The starting design was an antibody Fv modelled against a bacterial cupin domain-containing protein. All structures and binding changes here were computational predictions, and none was observed experimentally.

Target sequence: MGVAHAVAGKAVKLLLSESELGQAKTTALVKTSNFETMRLCVHEGQEIPAHKTKGPITVQCLQGKVVFTVGEVNNEMTPGDWLYLEGDQLHSLKGVEDSALLLTIVFTQTTVD

Starting design: VH: EVQLVESGGGLVQPGGSLRLSCAASGLTLSDKEMRWVRQAPGKGLEWVSLIYGKGKTDYADSVKGRFIISRHNSKNILYLQMNSLRAEDTAVYFCARYVEETLLDVWGQGTAVTVSA VL: DIQLTQSPSFLSASVGDRVTITCRASQGISLFLAWYQQKPGRAPKLLIYAADTLQSGVPSRFSGSGSGTVFTLTISSLQPEDFATYYCQQWFNVPYTFGQGTKLEIK

Structure prediction before any mutation:
Amino acid sequence: MGVAHAVAGKAVKLLLSESELGQAKTTALVKTSNFETMRLCVHEGQEIPAHKTKGPITVQCLQGKVVFTVGEVNNEMTPGDWLYLEGDQLHSLKGVEDSALLLTIVFTQTTVD
Amino acid sequence: EVQLVESGGGLVQPGGSLRLSCAASGLTLSDKEMRWVRQAPGKGLEWVSLIYGKGKTDYADSVKGRFIISRHNSKNILYLQMNSLRAEDTAVYFCARYVEETLLDVWGQGTAVTVSA
Amino acid sequence: DIQLTQSPSFLSASVGDRVTITCRASQGISLFLAWYQQKPGRAPKLLIYAADTLQSGVPSRFSGSGSGTVFTLTISSLQPEDFATYYCQQWFNVPYTFGQGTKLEIK
């Protein structure tokens, strides 16, 4: 299967030391049929260009500072800040400093009657 | 109009050095992520290096310790200093970036580097 | 490093055909996958960003899908200008590796 993932029912330590944060890589924590969660690491000055997902996402800033942009609205996020957005919404982000975020992508059901 | 133009390629002996330049027009490089990608003759694309908007850098293992990405803000030029060149570094080298304002990934046309005795 | 394996490596097809190219990652990369088109002697052109986000100016016959470890690029009705080599690239973590390429040729 690949890299290590979170184990259901067991806690995962997400916070990094300051030295670890500067060298950190994005880590996929879990993907189920319903959602996917990762610790996204964004370096100072790194840009994630505008894109969208079919389902809603949630974003929590764990460490550092980013600008999370939804459409034309810029959201400066610092530790403890949380944001969600609906599916099909264009969003982007830029690292103001080395940062770690908790990102969850919720998968929409394929059949609705 | 956004344009990237690479230069500085040529023929060099193994162990030699070469500095590639990527001149930008229609944009500033100083706060933007920039990258180098290479392609050996008849082969696929290989990511080489990047420089983030605030100057942090990263490299492919195959070039780490030998290549140095940098930029000169006032000249609006990206550089790739290539040292201790080897035959396997023979490739066309492209610089590239994504331009959010135009929603386009912009690439130069490439500059050829040949490393042979 | 994250390895990307494309299949097939070569694909022969006719104008009007529907084609599908697969990219498999050695680990989960979520939606952090891009697709490029490259014609001989030319720089690559970005087609799809973030697995399924179509780049501005790219024809709607191109589409991307997938997440995690398996991704596809689909061309719904081939045009003469679509005969090229296609690459996937992951941008989940450095080094931002490419797949080995899929050459799409005229049958």
């Amino acid at each position: 299967m690949g890299v290590a993932h979170a184990v259901a029912g067991k806690a995962v330590k997400l916070l990094l030391s300051e030295s670890e944060l500067g060298q950190a890589k994005t880590t996929a924590l879990v993907k189920t049929s319903n959602f996917e969660t990762m610790r996204l690491c964004v370096h100072e000055g790194q840009e994630i260009p505008a894109h969208k997902t079919k389902g809603p996402i949630t974003v929590q800033c764990l460490q550092g500072k980013v600008v999370f942009t939804v459409g034309e609205v810029n959201n400066e996020m610092t530790p403890g800040d949380w944001l969600y957005l609906e599916g099909d919404q264009l969003h982007s982000l830029k690292g103001v400093e080395d940062s770690a975020l908790l990102l969850t992508i919720v998968f929409t059901q394929t059949t609705v009657d | 109009e956004v344009q990237l133009v690479e230069s500085g390629g040529g023929l060099v002996q193994p162990g030699g050095s070469l500095r590639l330049s990527c001149a930008a027009s229609g944009l500033t490089l100083s706060d933007k992520e920039m990258r180098w990608v290479r392609q050996a003759p008849g082969k696929g694309l290989e990511w080489v290096s990047l420089i983030y908007g605030k100057g942090k850098t990263d490299y492919a293992d195959s070039v780490k310790g030998r290549f140095i990405i940098s930029r000169h803000n006032s000249k609006n030029i990206l550089y790739l200093q290539m040292n201790s060149l080897r035959a396997e570094d023979t490739a066309v080298y492209f610089c590239a970036r994504y331009v959010e304002e135009t929603l386009l990934d912009v690439w130069g046309q490439g500059t050829a580097v040949t490393v042979s005795a | 490093d994250i390895q990307l394996t494309q299949s097939p490596s070569f694909l022969s097809a006719s104008v009007g055909d529907r084609v599908t190219i697969t990219c498999r990652a050695s680990q989960g990369i979520s939606l952090f996958l891009a697709w490029y088109q490259q014609k001989p002697g030319r720089a690559p052109k970005l087609l799809i960003y973030a697995a399924d986000t179509l780049q501005s100016g790219v024809p709607s016959r191109f589409s991307g899908s997938g997440s995690g470890t398996v991704f596809t690029l689909t061309i719904s009705s081939l045009q003469p200008e679509d005969f090229a080599t296609y690459y996937c690239q992951q941008w989940f973590n450095v080094p931002y590796t490419f797949g080995q390429g899929t050459k799409l040729e005229i049958k």

Numbering is sequential along each chain, with no antibody scheme applied. Binder residues carry HC (heavy chain) or LC (light chain), and all others belong to the target.

The Fv sat across the target's H43 to H51 stretch. HC Y52 lay against H43 and Q46, HC G53 made a backbone hydrogen bond with G45, and HC Y98 rested on P49, while LC CDR2 gathered around H51. LC CDR3 held a second patch from K25 to A28, and LC F32 covered the hydrophobic M38 and L40.

## Round 1: HC Y52T

HC Y52T was predicted to leave the Fv a much weaker binder. Threonine hydrogen-bonded to the E44 backbone and touched G45, but gave up the tyrosine's packing on H43 and Q46. A small polar side chain apparently could not replace the broad surface of the ring, and the starting sequence remained the working design.

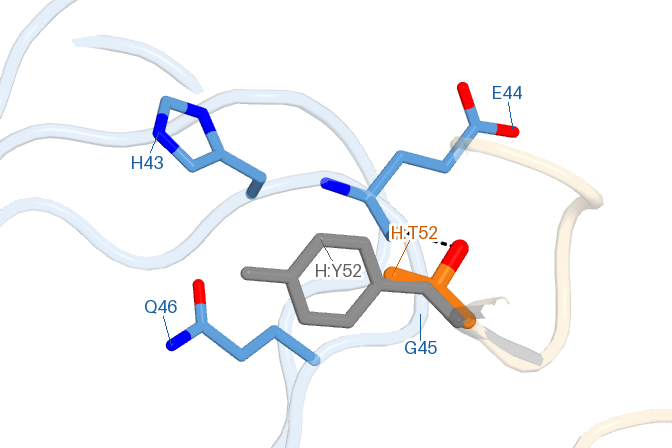
HC Y52T beside target H43 to Q46, with the old side chain in gray, the new one in orange and target residues in blue. Here and below, any dashes link polar atoms that lie close in one sampled model; the text follows the consensus of the predictions, so the two can differ.

## Round 2: LC T53N

For LC T53N, the computed consequence for complex formation was a gain. Asparagine kept this CDR2 position against H51 and added a hydrogen bond to the K52 backbone. Its longer amide side chain may have suited the target loop better than branched threonine did. The replacement was carried forward.

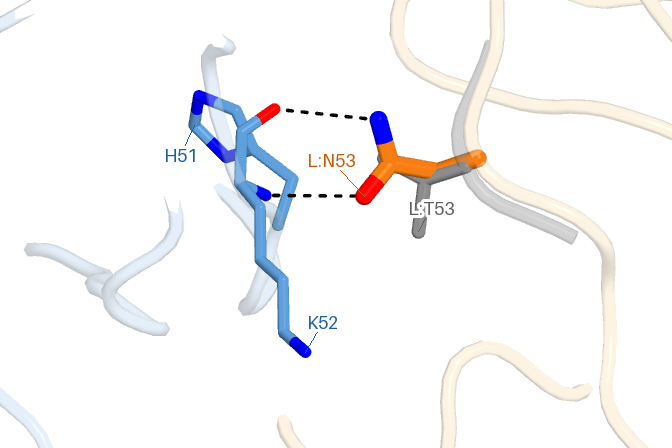
LC T53N with target H51 and K52.

## Round 3: HC Y52T on the updated design

The sequence containing HC Y52T was predicted to bind far more loosely than the working design. This time threonine reached Q46 as well as G45 and the E44 backbone, but packing on H43 was again lost. Nearby HC K56 shifted toward E44, losing its own H43 packing and its bond to the G22 backbone, which suggested that the ring also helped position its neighbour. Tyrosine stayed.

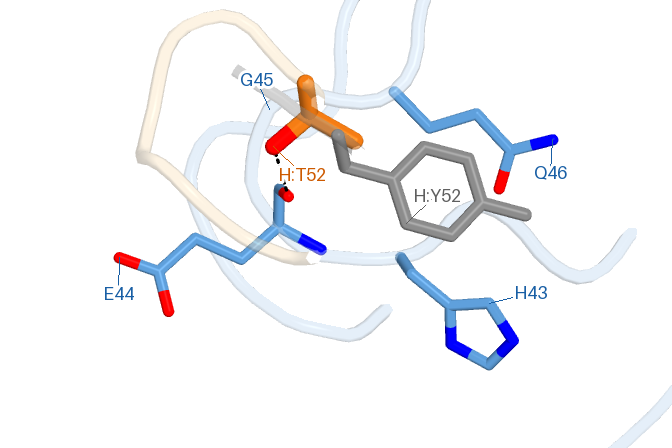
HC Y52T with target H43, E44, G45 and Q46.

## Round 4: LC Y49M

LC Y49M made the Fv a stronger binder in the model. This framework tyrosine had packed on H51 and hydrogen-bonded to the backbone of target A50, whereas methionine settled against P49. Elsewhere, HC E33 gained packing and a backbone hydrogen bond with E47, and HC R97 formed a salt bridge to the same glutamate. A flexible, nonpolar side chain on the proline may have let the heavy chain seat better. Methionine joined the working design.

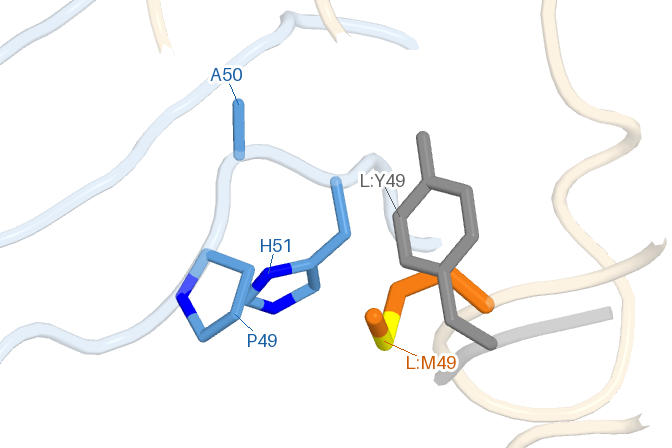
LC Y49M beside target P49, A50 and H51.

## Round 5: LC N53T

The predicted effect of the reversion LC N53T was a loss of binding. Threonine kept both the H51 contact and the hydrogen bond to the K52 backbone, so that bond alone could not explain asparagine's advantage. What disappeared was packing on K52, along with the contacts of LC F32 with L40 and LC W91 with I48. Overall fit seemed the likelier explanation, and asparagine was retained.

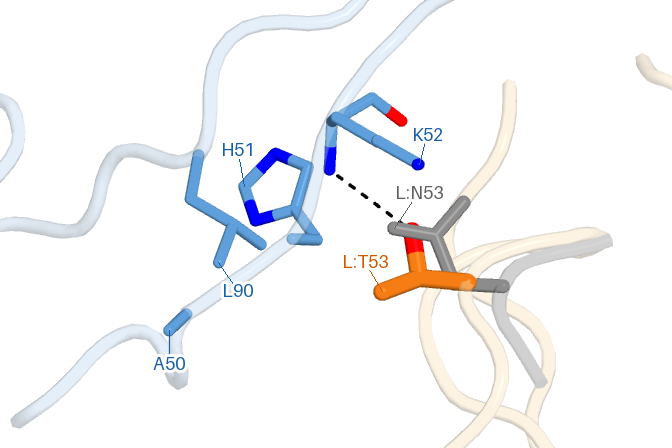
LC N53T with target A50, H51, K52 and L90.

## Round 6: HC Y52T/Y98F

The sequence carrying HC Y52T/Y98F was computed to bind much more loosely. HC Y52 had covered H43, G45 and Q46, and HC Y98 had rested on P49, but the variant could not be placed reliably enough to read new contacts. The earlier results made HC Y52T a plausible cause, while the phenylalanine's share was unknown. Neither was kept.

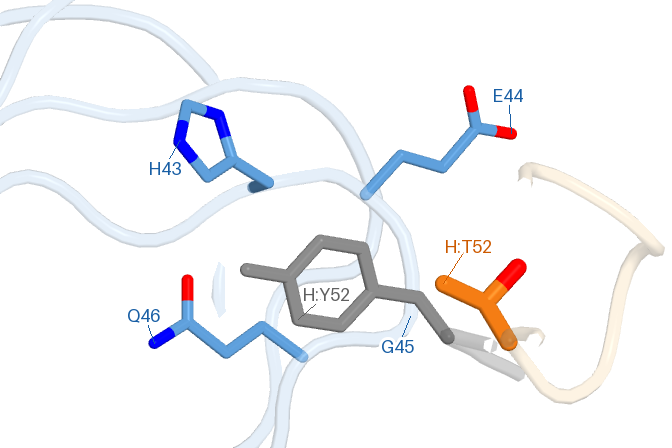
HC Y52T, with the variant laid onto the earlier design's pose, near target H43 to Q46.

## Round 7: LC F92S

LC F92S left a weaker predicted binder. The CDR3 phenylalanine had leaned on T26, which serine only grazed. Threonine offers a methyl group for a ring to cover, and serine was probably too small and polar to make use of it. The working design was unchanged.

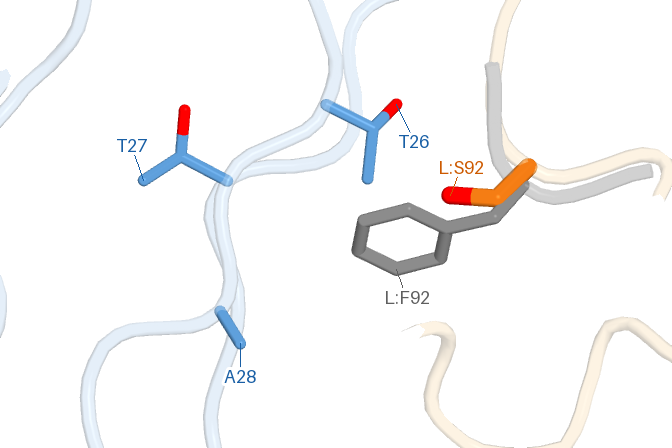
LC F92S beside target T26, T27 and A28.

## Round 8: LC F92H/N93Y

For LC F92H/N93Y, the modelled result was a large loss of binding. Beforehand, both positions had packed on T26, and LC N93 had also contacted K25 and hydrogen-bonded to the T26 backbone. No trustworthy arrangement emerged for the variant. A more polar ring next to a bulky tyrosine may have disturbed this patch, but the two effects could not be separated. The pair was dropped.

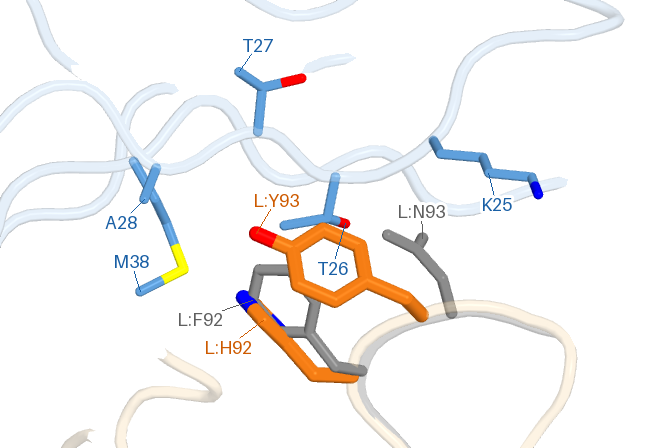
LC F92H/N93Y with target K25 to A28 and M38.

## Round 9: HC Y52H

With HC Y52H, the Fv was predicted to hold the target more loosely. Histidine preserved packing on G45 and Q46 but not on H43, and HC K56 lost its bond to the G22 backbone. The penalty was milder than for threonine, consistent with a smaller ring doing part of tyrosine's job. It was not adopted.

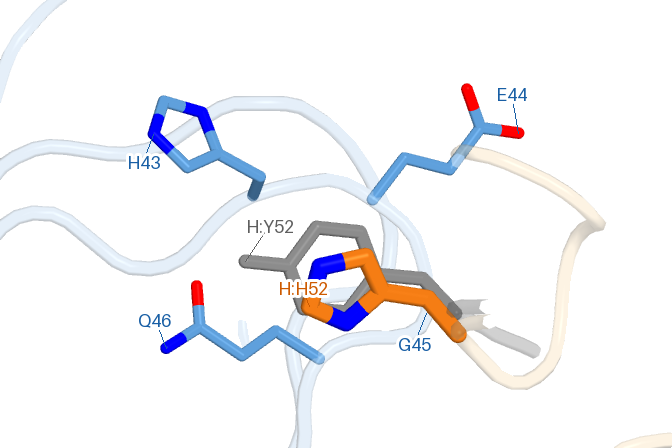
HC Y52H beside target H43 to Q46.

## Round 10: HC Y98F/LC N93T

HC Y98F/LC N93T gave a weaker binder in the calculation. Phenylalanine still sat on P49, whereas threonine only brushed K25 and T26 and lacked asparagine's bond to the T26 backbone. HC L103 also came away from L90, and LC N53 stopped packing on K52. The contacts pointed more toward the light chain replacement, although neither was tested alone. Both were discarded.

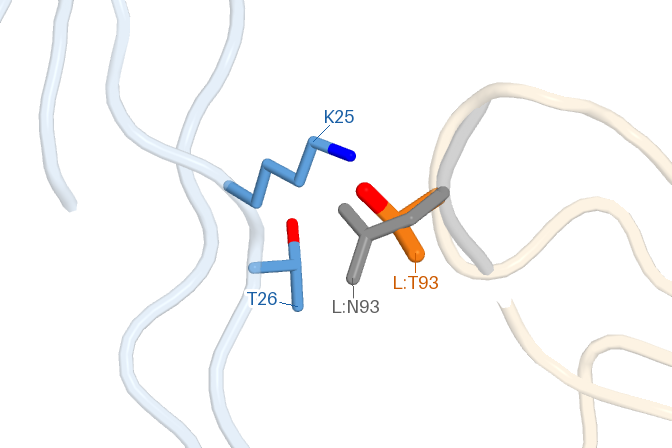
LC N93T with target K25 and T26.

## Round 11: LC D52Q

LC D52Q made essentially no difference to predicted complex formation. Aspartate and glutamine each made only glancing contact with K54, so removing the negative charge probably cost little in this arrangement. The working design kept aspartate.

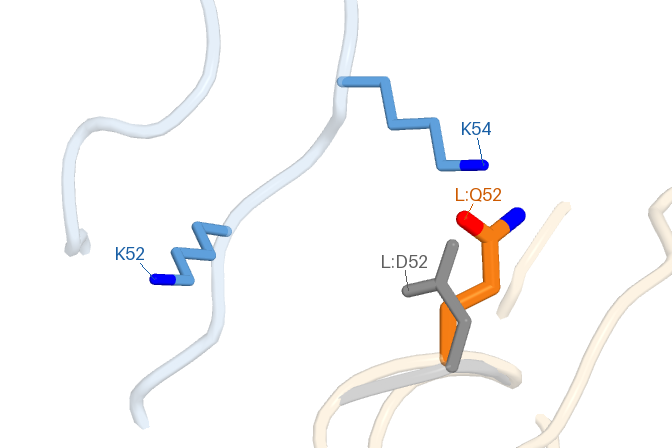
LC D52Q near target K52 and K54.

## Round 12: HC K56T

The sequence containing HC K56T bound more loosely in the model. Lysine had reached from CDR2 to hydrogen-bond with the G22 backbone and form a salt bridge with target D98. Threonine made no persistent contact, presumably because it lacked both the length and the charge. It was not carried forward.

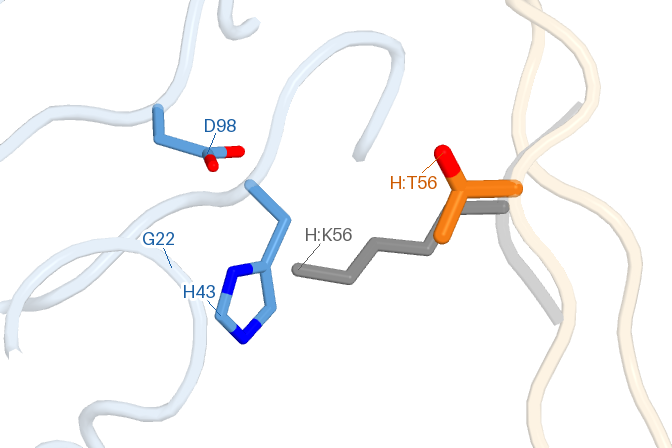
HC K56T with target G22, H43 and D98.

## Round 13: HC K56R/E100N

HC K56R/E100N produced a stronger predicted binder. Arginine kept the G22 bond and exchanged the D98 salt bridge for packing and hydrogen bonding with H43. In CDR3, asparagine kept glutamate's contacts with target A50, lost the bond to S92, and added P49 packing and a bond to the I48 backbone. HC Y98 gained a bond to the target A50 backbone, while LC N53 lost its packing on H51 and LC W91 left I48.

Arginine's flat guanidinium group can lie against histidine, and asparagine can donate hydrogen bonds to a backbone where glutamate only accepts them. Either could have contributed, and both entered the working design.

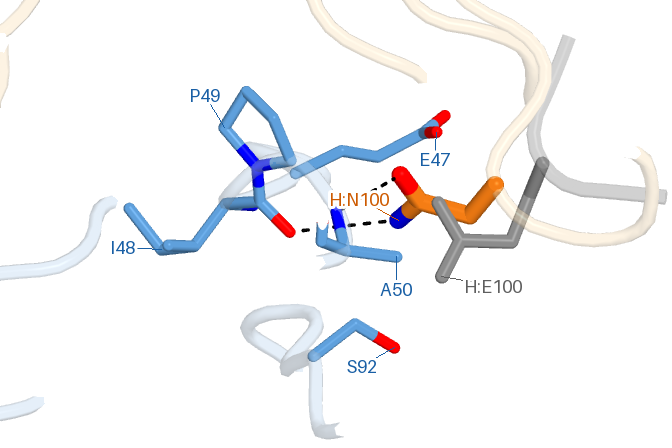
HC E100N beside target E47 to A50 and S92.

## Round 14: LC W91F

For LC W91F, computed binding was about the same. Both rings packed on P49, and LC N53 regained contact with H51. The smaller aromatic seemed sufficient to cover the proline, but with no clear gain, tryptophan stayed.

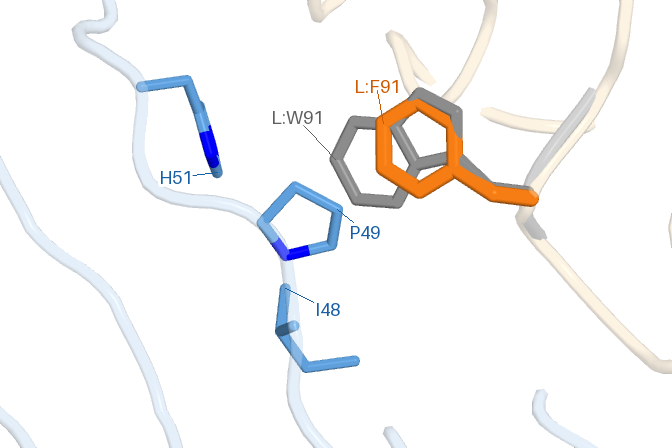
LC W91F with target I48, P49 and H51.

## Round 15: HC Y52Q/Y98I

The sequence with HC Y52Q/Y98I was predicted to bind far more loosely. Glutamine held Q46 but not H43 or G45, and isoleucine scarcely reached P49 and lost the bond to target A50. HC E33 lost its packing on E47 and its bond to that residue's backbone, and HC N100 lost its I48 bond, although LC N53 regained H51. Removing both rings probably loosened the heavy chain's hold on the whole stretch, and the pair was rejected.

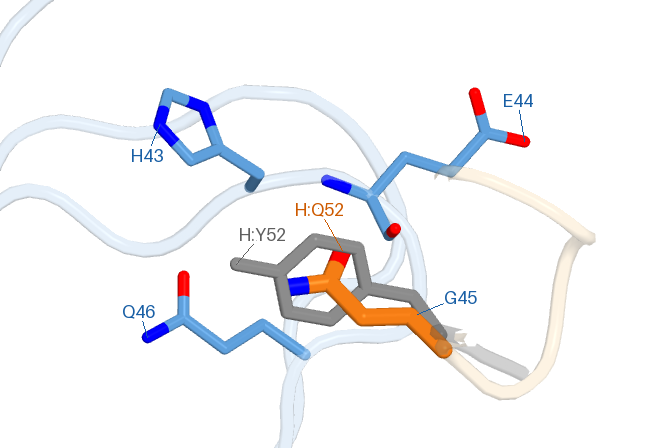
HC Y52Q beside target H43 to Q46.

## What the predictions favored

The best design combined HC K56R/E100N with LC Y49M/T53N. It was predicted to bind far better than the start, with a confidently modelled interface.

Final design: VH: EVQLVESGGGLVQPGGSLRLSCAASGLTLSDKEMRWVRQAPGKGLEWVSLIYGKGRTDYADSVKGRFIISRHNSKNILYLQMNSLRAEDTAVYFCARYVNETLLDVWGQGTAVTVSA VL: DIQLTQSPSFLSASVGDRVTITCRASQGISLFLAWYQQKPGRAPKLLIMAADNLQSGVPSRFSGSGSGTVFTLTISSLQPEDFATYYCQQWFNVPYTFGQGTKLEIK

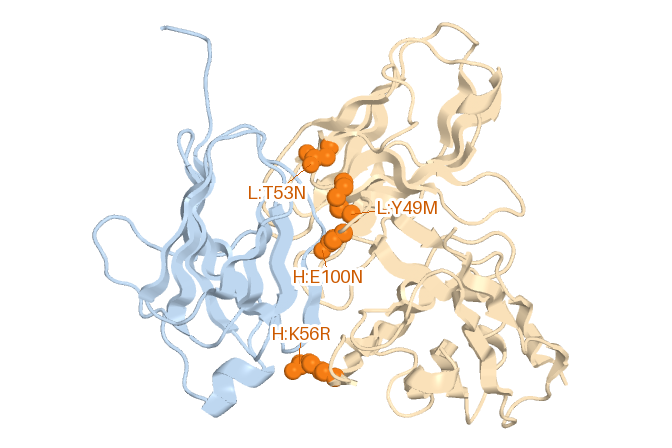
The whole final complex, with the target in pale blue, the binder in pale orange and the side chains that differ from the start as orange spheres.

The predictions favored a binder that covered the target's H43 to K52 stretch with rings and met its backbone with polar groups. That meant tyrosine at HC 52 over H43 to Q46, and a long, positive side chain at HC 56 reaching G22. Around P49, the best design had aromatics at HC 98 and LC 91, where phenylalanine also served, and methionine at LC 49. Asparagine was preferred at LC 53 and, together with HC R56, at HC 100. On the K25 to A28 patch, the model favored keeping the ring of LC F92 and the amide of LC N93.

The replacements to avoid were those that shrank HC Y52, shortened and neutralized HC 56, or disturbed that LC CDR3 pair.